The chemical problem at this site is that greasy and charged groups sit side by side. The target, an ABM domain-containing protein from Ceratobasidiaceae, presents a helix and an adjoining loop where leucine, isoleucine and proline lie among acidic and polar residues. A binder has to cover that surface while making up for the water it strips from the polar groups. The structures and binding effects below are all computed predictions, and experiments might show something different.

Target sequence: MSNRYIVYITLTPKSSELLEDVRQVMLNTREMFLGLQGSISHDVGVTDGKVHVIETYESAADAERFEKIPEHDEMIQKLLPIVTPDIAVVKLSTVGASR

Starting nanobody (VHH): QVQLQESGGGLVQAGGSLRLSCAASGRTDSIKLVGWFRQAPGKEREFVATVIWSSSVTVYADFVKGRFTLSRDNAKNMVYLQMNSLKPEDTAVYYCGALLQFGNWTRAENYGYWGQGTQVTVSS

Computed backbone of the complex, before any changes:
């Protein structure tokens, strides 16, 4: 039995007009994410003009593997023109899996 | 396990041009971004430009104003910074860095590997 691994990302659109575009890039990534080995959930929300993404994995190694596939680079290519560099990333292992 | 080496610095008169090169070796498949920073004496490293390692998508600092162009040679694991219309305030040591995990690309502390730097001096 192993703890889950969470990557929490906060993305700031370059302008308020781009908020929906940023949200859509992350939503369009969800189906591919959920097909990855070791992915558990991909949650996207909006508050205070920012897009928040919570990626849940079985392990840290699964998260590291996602960062190295071509689909991750494709996502970044779509994000770079529409987000500011003010990107917050929080990584954590859970204490005791809820399921 | 990523090694970076800059070259192409030198002395040039204002209005002149230089082309900087950054050669990457080692675990280059782990690189997300390669970025150029510069550091004048007594100052922090300042972001100049970055490129996605696997593609040609680039982002520039506002002060560049089209004077610098970042490009990549896929076959040679090389990144180039073409610097035109150079000004005395561009005088600095220029560093290339590798960012292995996506995040704030303008913060030097996020780059895990750096070259030794190449001096650019622009005289008036």
């Amino acid at each position: 039995m192993s703890n889950r691994y969470i990557v929490y990302i906060t993305l700031t659109p370059k302008s308020s007009e781009l908020l929906e575009d940023v949200r859509q890039v992350m939503l369009n990534t969800r189906e591919m994410f959920l097909g990855l080995q070791g992915s558990i959930s991909h949650d996207v929300g909006v508050t205070d003009g920012k897009v928040h993404v919570i990626e849940t994995y079985e392990s840290a190694a699964d998260a590291e593997r996602f960062e190295k596939i071509p689909e991750h680079d494709e996502m970044i290519q779509k994000l770079l023109p529409i987000v500011t560099p003010d990107i917050a990333v929080v990584k954590l292992s859970t204490v005791g899996a809820s399921r | 396990q990523v090694q970076l080496q800059e070259s192409g610095g030198g002395l040039v008169q204002a209005g002149g041009s230089l082309r900087l090169s950054c050669a990457a070796s080692g675990r280059t498949d782990s690189i997300k971004l390669v970025g150029w920073f510069r550091q004048a004496p007594g100052k922090e490293r300042e972001f100049v430009a970055t490129v996605i390692w696997s593609s040609s998508v680039t982002v520039y600092a506002d002060f560049v104003k089209g004077r610098f162009t970042l490009s990549r040679d896929n076959a040679k694991n090389m990144v180039y910074l073409q610097m035109n219309s150079l000004k005395p305030e561009d005088t600095a040591v220029y560093y290339c860095g590798a960012l292995l995990q996506f995040g704030n690309w303008t913060r030097a502390e996020n780059y895990g590997y750096w070259g030794q730097g190449t001096q650019v001096t622009v005289s008036s």

Numbering runs sequentially along each chain, with no antibody scheme. In the starting model, binder Lys32 in CDR1 meets target Glu67, His72 and Asp73. CDR2 lies along the target helix from Asp73 to Leu80, and CDR3 reaches the target loop around Pro85 and Ile87. Every replacement is in the binder, and each variant is built on and compared with the reference, meaning the best design so far.

The binder with Val57 to Leu is expected to bind less avidly than the reference. In CDR2, Val57 rests against target Gln77, and the longer leucine also reaches target Leu80 and Pro81. However, binder Ser54 loses its hydrogen bond to target Asp73, so the extra bulk may nudge the loop out of place. Valine stays.

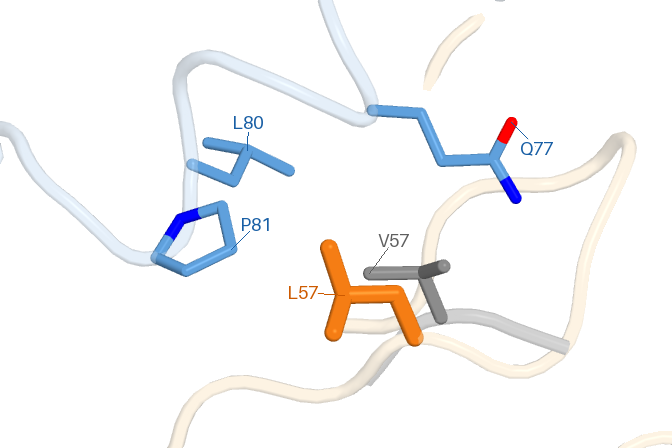
Val57 to Leu, with the old side chain in gray, the new one in orange, and target Gln77, Leu80 and Pro81 in blue. These views use one predicted model apiece and draw its polar contacts as dashes; the text counts only contacts that most of the models share.

As far as predicted binding goes, combining Ser54 to Arg, Ser55 to Tyr and Asn104 to Asp is about neutral. Tyr55 lies against target Asp73, Glu74 and Gln77, where serine only grazed Gln77. Meanwhile, position 54 loses its hydrogen bond to target Asp73, and position 104 loses its bond to the backbone of target Pro85. Gains and losses may cancel, and none of these replacements is kept.

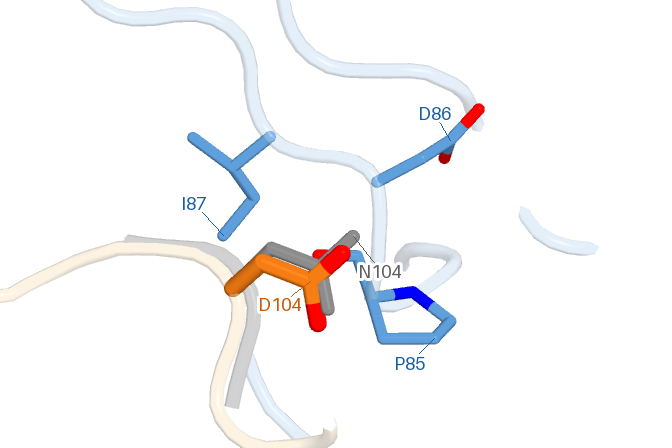
Asn104 to Asp beside target Pro85, Asp86 and Ile87.

Next to the reference, the variant with Ser56 to Thr, Val57 to Ala and Gly103 to Arg is predicted to bind better. The contacts don't explain why. Position 56 still has no lasting contact, alanine touches target Gln77 as valine did, and position 103 still only brushes target Ile87. Binder Gln101 even loses its hydrogen bond to target Lys91. All three replacements enter the reference, with no way to assign the credit.

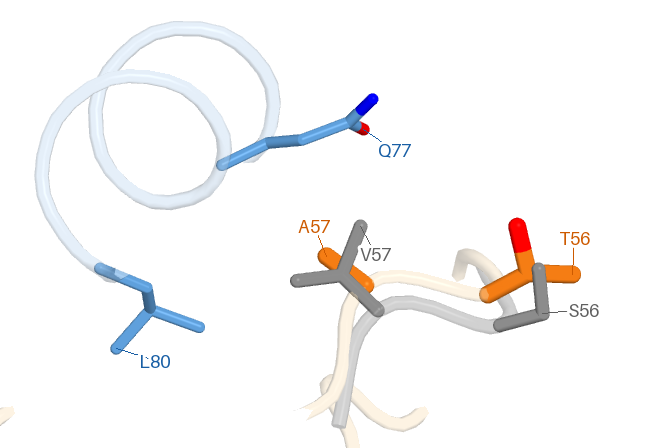
Val57 to Ala and Ser56 to Thr near target Gln77 and Leu80.

Honestly, Ile52 to Arg looks like a large step backward in the prediction. This CDR2 isoleucine sits against Ile76, Gln77 and Leu80 on the target helix, whereas the arginine variant cannot be placed on the target reliably. A likely reason is the cost of pushing a long, charged side chain into a mostly nonpolar patch. Isoleucine is retained.

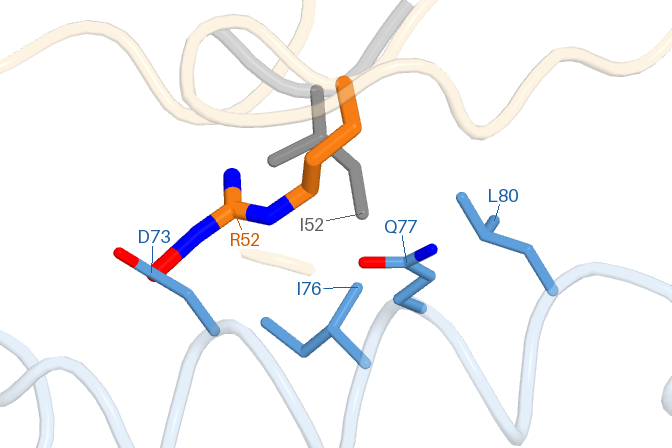
Ile52 to Arg with target Asp73, Ile76, Gln77 and Leu80.

Against the target, the Trp105 to Ile variant is computed to perform far worse than the reference. From CDR3, the tryptophan spreads over target Leu80, Thr84, Pro85 and Ile87, and with isoleucine no trustworthy binding arrangement emerges. Being hydrophobic is apparently not enough here, perhaps because a short, branched side chain cannot cover what a flat ring does. The replacement is dropped.

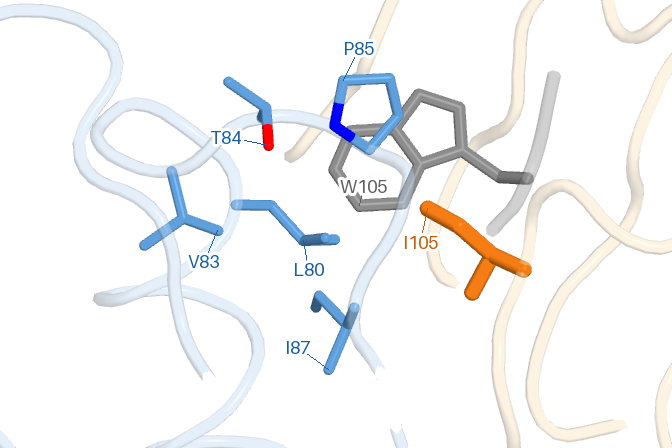
Trp105 to Ile among target Leu80, Thr84, Pro85 and Ile87.

The Trp105 to Tyr variant shows better predicted binding. Tyrosine gives up target Thr84 but keeps Leu80, Pro85 and Ile87, and binder Asn104 gains a backbone-to-backbone hydrogen bond with target Ile87. Aromatic faces generally sit well against proline, and the smaller ring may preserve that packing while letting the main chains approach each other. Tyr105 joins the reference.

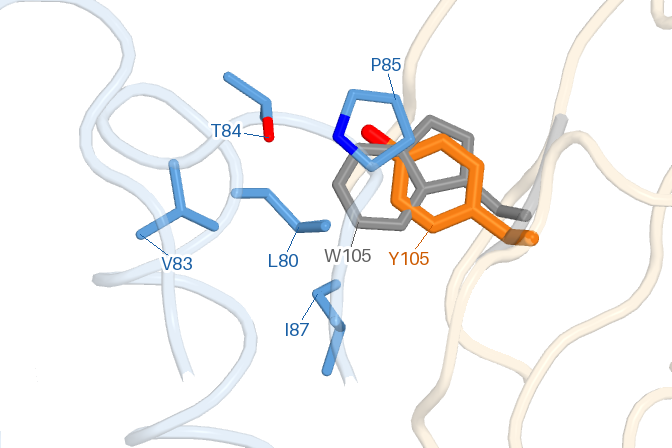
Trp105 to Tyr against target Leu80, Thr84, Pro85 and Ile87.

With Tyr105 to Arg, the binder is expected to bind far less avidly than the reference. Tyrosine covers target Leu80, Pro85 and Ile87, but the arginine complex is too uncertain for its contacts to be read. A flexible cation is presumably a poor substitute for a ring on this nonpolar surface, and tyrosine stays.

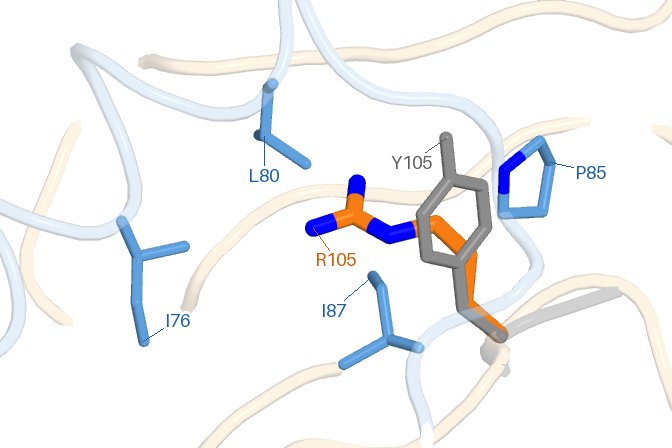
Tyr105 to Arg, overlaid on the earlier design's pose, with target Ile76, Leu80, Pro85 and Ile87.

For modelled binding, Ser54 to Phe is detrimental. The serine hydroxyl hydrogen bonds to target Asp73, while phenylalanine hardly reaches that residue. Binder Lys32 picks up packing against target Glu67, evidently without making up the difference. A bulky nonpolar ring probably offers too little to a neighboring carboxylate, and the reference keeps serine.

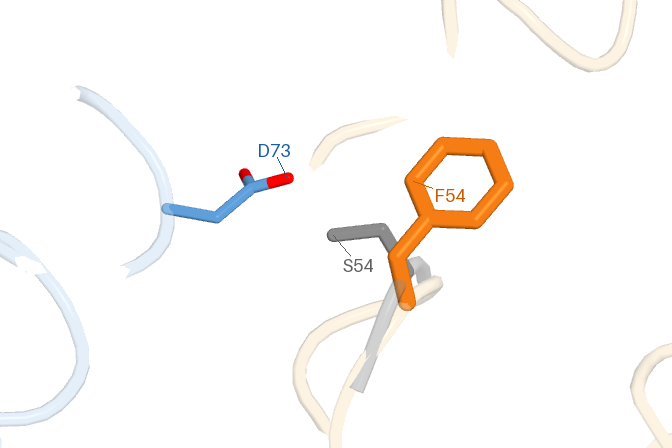
Ser54 to Phe next to target Asp73.

Compared with the reference, the Ile52 to Leu variant is predicted to bind better. In the current model isoleucine contacts target Asp73, Ile76, Gln77 and Leu80, and leucine keeps only Ile76 and Gln77, so wider contact is not the explanation. Moving the branch point away from the backbone may give a more comfortable fit with the same nonpolar character. Leu52 is carried forward.

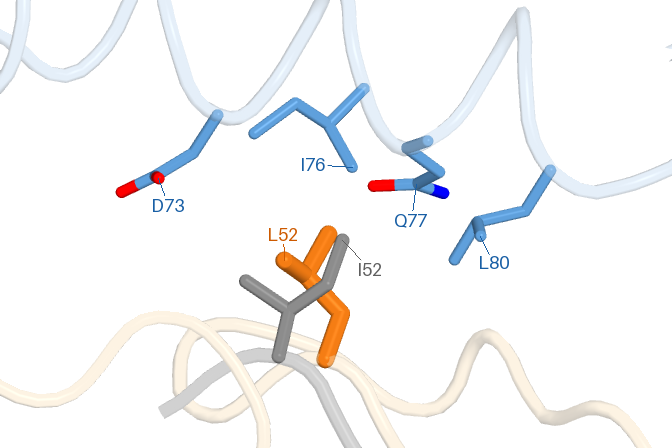
Ile52 to Leu facing target Asp73, Ile76, Gln77 and Leu80.

Leu33 to Phe together with Ser54 to Tyr looks like a step backward in the model. Leu33 in CDR1 has no consistent target contact. Phenylalanine there reaches target Leu80, but binder Phe102 loses its own contact with that leucine. Tyr54 gives up serine's hydrogen bond and packing with target Asp73, although binder Ser55 gains a hydrogen bond to target Gln77. The result fits a dislike of rings at 54, but either replacement could be responsible, and neither is kept.

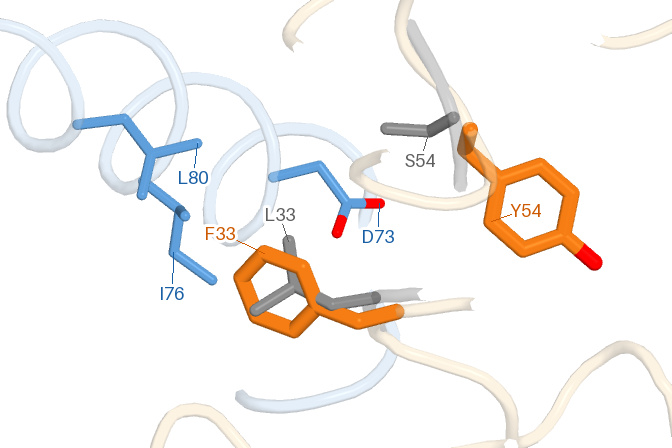
Ser54 to Tyr and Leu33 to Phe with target Asp73, Ile76 and Leu80.

The variant with Asp29 to Ser, Gln101 to Glu and Ala108 to Pro is computed to perform roughly on par with the reference. Positions 29 and 108 make no lasting target contact before or after. Gln101 only skims target Lys91, whereas glutamate forms a salt bridge with it but also sits near the negative charge of target Glu67. Repulsion plausibly offsets attraction, and the reference is unchanged.

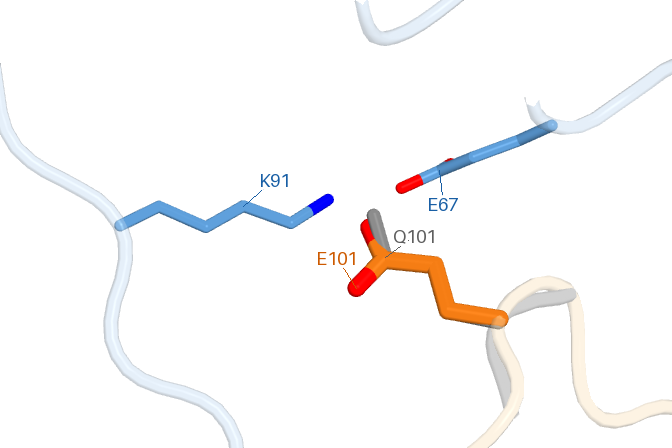
Gln101 to Glu with target Glu67 and Lys91.

The variant combining Ser54 to Arg, Arg103 to Ala and Tyr105 to Trp shows essentially unchanged predicted binding. Arg54 trades serine's hydrogen bond to target Asp73 for a salt bridge, and also reaches target Lys68 and the Glu67 backbone. Trp105 regains target Thr84, and the backbone of binder Phe102 bonds to target Glu67. On the other side, Ala103 lacks the contact that Arg103 now makes with target Val89, binder Lys32 comes off target Ile76, and binder Asn104 loses its main-chain bond to target Ile87. This may be an even trade, and nothing is adopted.

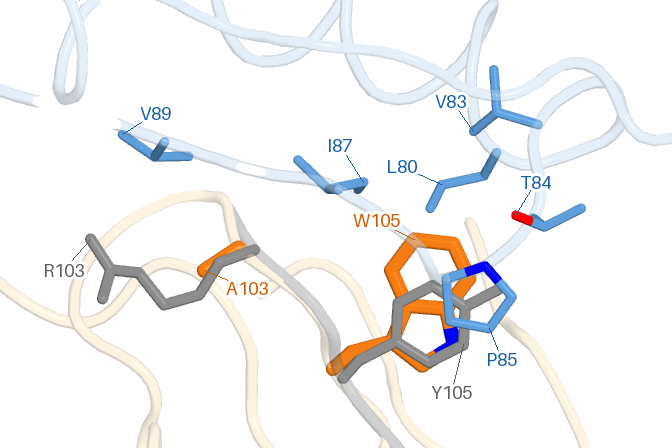
Tyr105 to Trp and Arg103 to Ala near target Leu80, Pro85, Ile87 and Val89.

The binder with Gln101 to Glu alone is expected to bind about as avidly as the reference. Again, a glancing contact with target Lys91 becomes a salt bridge, with the like charge of target Glu67 close by. With the replacement isolated, the likely lesson is clearer: a new charge has to be judged against all its neighbors. Glutamine stays.

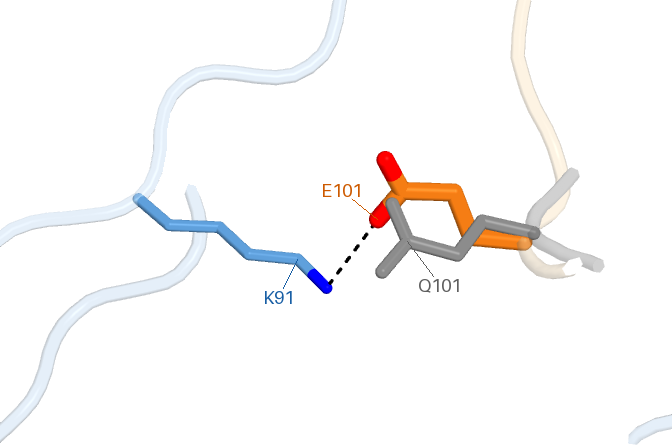
Gln101 to Glu beside target Lys91.

As far as computed binding goes, Ser54 to Lys with Ser55 to Gly is beneficial. Lys54 lies against target Asp73 without serine's hydrogen bond, and Gly55, like its predecessor, only brushes target Gln77. The gains appear nearby, as binder Thr56 hydrogen bonds to target Gln77 through both backbone and side chain, and binder Lys32 settles against target His72. Glycine may let CDR2 bend more favorably, and lysine may suit the acidic surroundings even with no salt bridge seen. Their effects cannot be separated, and both enter the reference.

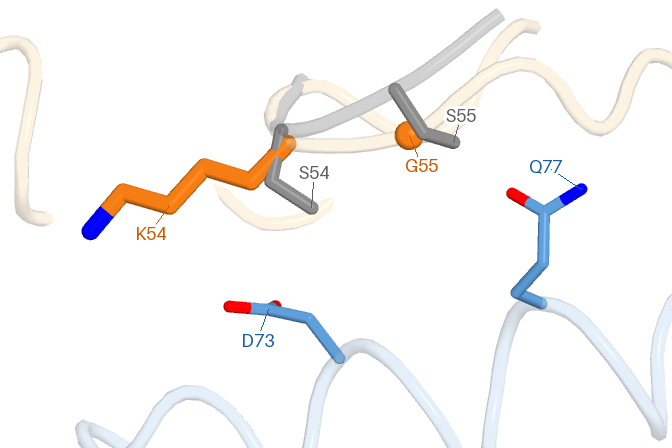
Ser54 to Lys and Ser55 to Gly alongside target Asp73 and Gln77.

Next to the reference, the variant with Lys32 to His, Lys54 to Ser and Asn104 to Asp is predicted to bind far worse. His32 touches target Glu67 and keeps the hydrogen bond to its backbone, but loses lysine's salt bridge to target Asp73, its hydrogen bond to His72 and its packing with His72 and Ile76. Ser54 recovers a hydrogen bond to target Asp73. Asp104 keeps the main-chain bond to target Ile87, but loses the bond to target Pro85 and meets the acidic Asp86. Losing Lys32 looks the likeliest cause, though it is not isolated here. All three are discarded.

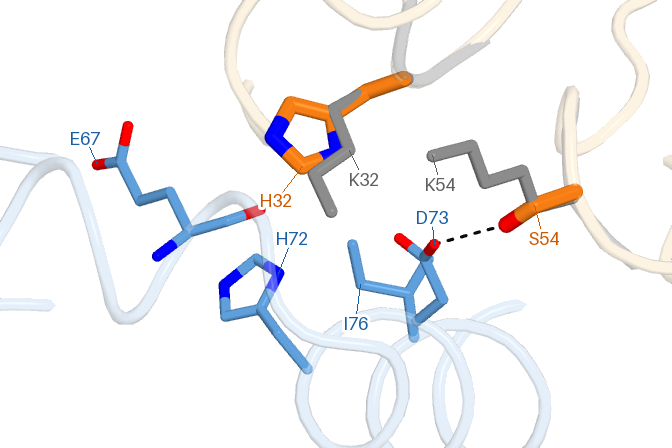
Lys32 to His and Lys54 to Ser with target Glu67, His72, Asp73 and Ile76.

Honestly, Phe102 to Tyr looks like a step backward for predicted binding. This CDR3 phenylalanine nestles among target Ile76, Leu79, Leu80 and Ile87, while tyrosine contacts only target His72 and Ile76. Binder Lys32 also loses its hold on target His72 and its salt bridge to Asp73. Burying an unpaired hydroxyl is costly, so the ring probably shifts and disturbs the lysine. Phenylalanine remains.

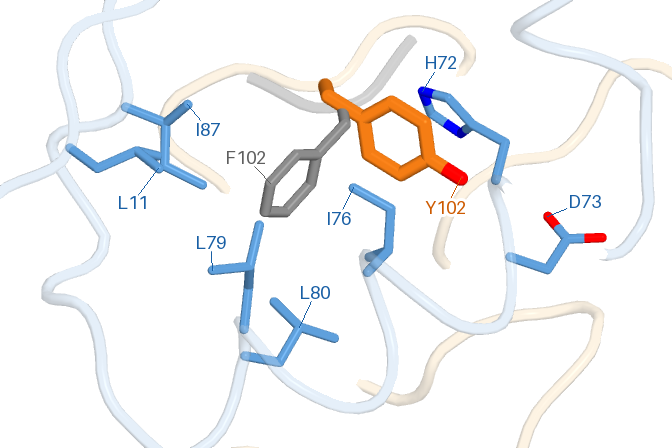
Phe102 to Tyr among target His72, Ile76, Leu79, Leu80 and Ile87.

Against the target, the variant with Lys32 to Arg and Leu52 to Phe is modelled as performing worse than the reference. Arginine preserves lysine's hydrogen bonds and salt bridge but not its packing against target His72 and Ile76. Phe52 keeps target Ile76 and Gln77 and adds Asp73. Either larger side chain might fit the helix less well, and neither is kept.

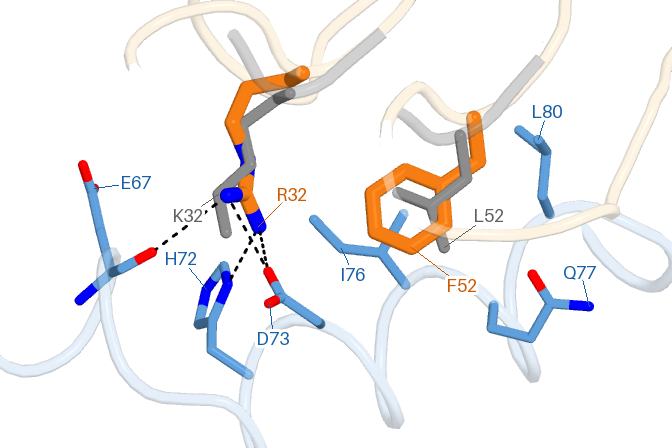
Lys32 to Arg and Leu52 to Phe near target His72, Asp73, Ile76 and Gln77.

Tyr105 to Arg, made on the present reference, shows much poorer predicted binding. This time the contacts can be read: arginine still lies on target Leu80 and Pro85 and hydrogen bonds to the backbone of target Val83. However, it loses target Ile87, and the main-chain bond from binder Asn104 to that residue goes too. The new polar contact apparently cannot replace what the ring provides, so tyrosine stays.

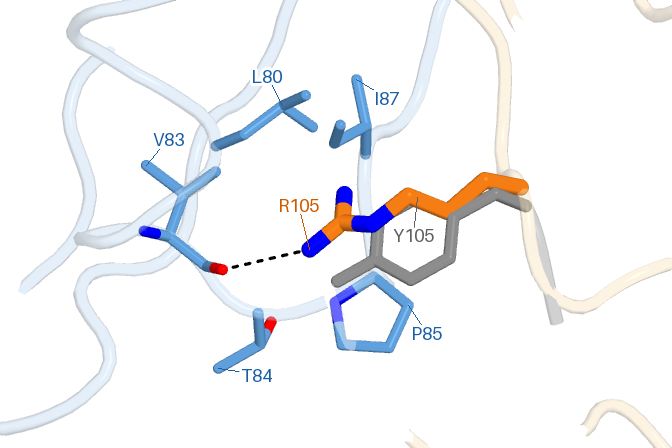
Tyr105 to Arg with target Leu80, Val83, Pro85 and Ile87.

The best design overall carries Ile52 to Leu, Ser54 to Lys, Ser55 to Gly, Ser56 to Thr, Val57 to Ala, Gly103 to Arg and Trp105 to Tyr. It is predicted to bind far better than the starting nanobody, and its interface is modelled with confidence.

Final sequence: QVQLQESGGGLVQAGGSLRLSCAASGRTDSIKLVGWFRQAPGKEREFVATVLWKGTATVYADFVKGRFTLSRDNAKNMVYLQMNSLKPEDTAVYYCGALLQFRNYTRAENYGYWGQGTQVTVSS

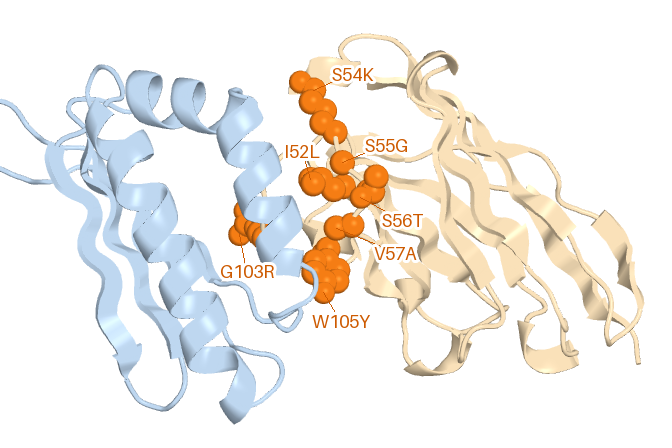
The whole final complex, with the target in pale blue, the binder in pale orange, and the side chains that differ from the start as orange spheres.

What the predictions favor against this target is a closely fitted nonpolar center with a polar rim. In the binder's CDR3, that means Phe102 in the groove formed by target Ile76, Leu79, Leu80 and Ile87, and an aromatic ring at 105, preferably tyrosine, over target Pro85. Binder Asn104 hydrogen bonds to the backbone of that target loop, with binder Thr106 packed alongside. On the target helix, the models favor binder Lys32 pairing with target Asp73, and leucine at 52 against target Ile76 and Gln77. Binder Lys54, Gly55, Thr56 and Ala57 complete the CDR2 fit, though each is supported only in combination, and the untested binder Val59 helps cover target Leu80.

The predictions argue against arginine at binder positions 52 and 105, isoleucine at 105, a hydroxyl on the ring at 102, leucine at 57 and aromatic rings at 54. Replacing binder Lys32 also looks risky, although that evidence comes from combined replacements. Glutamate at 101 offers no predicted gain despite its salt bridge, probably because the target has an acid of its own close by.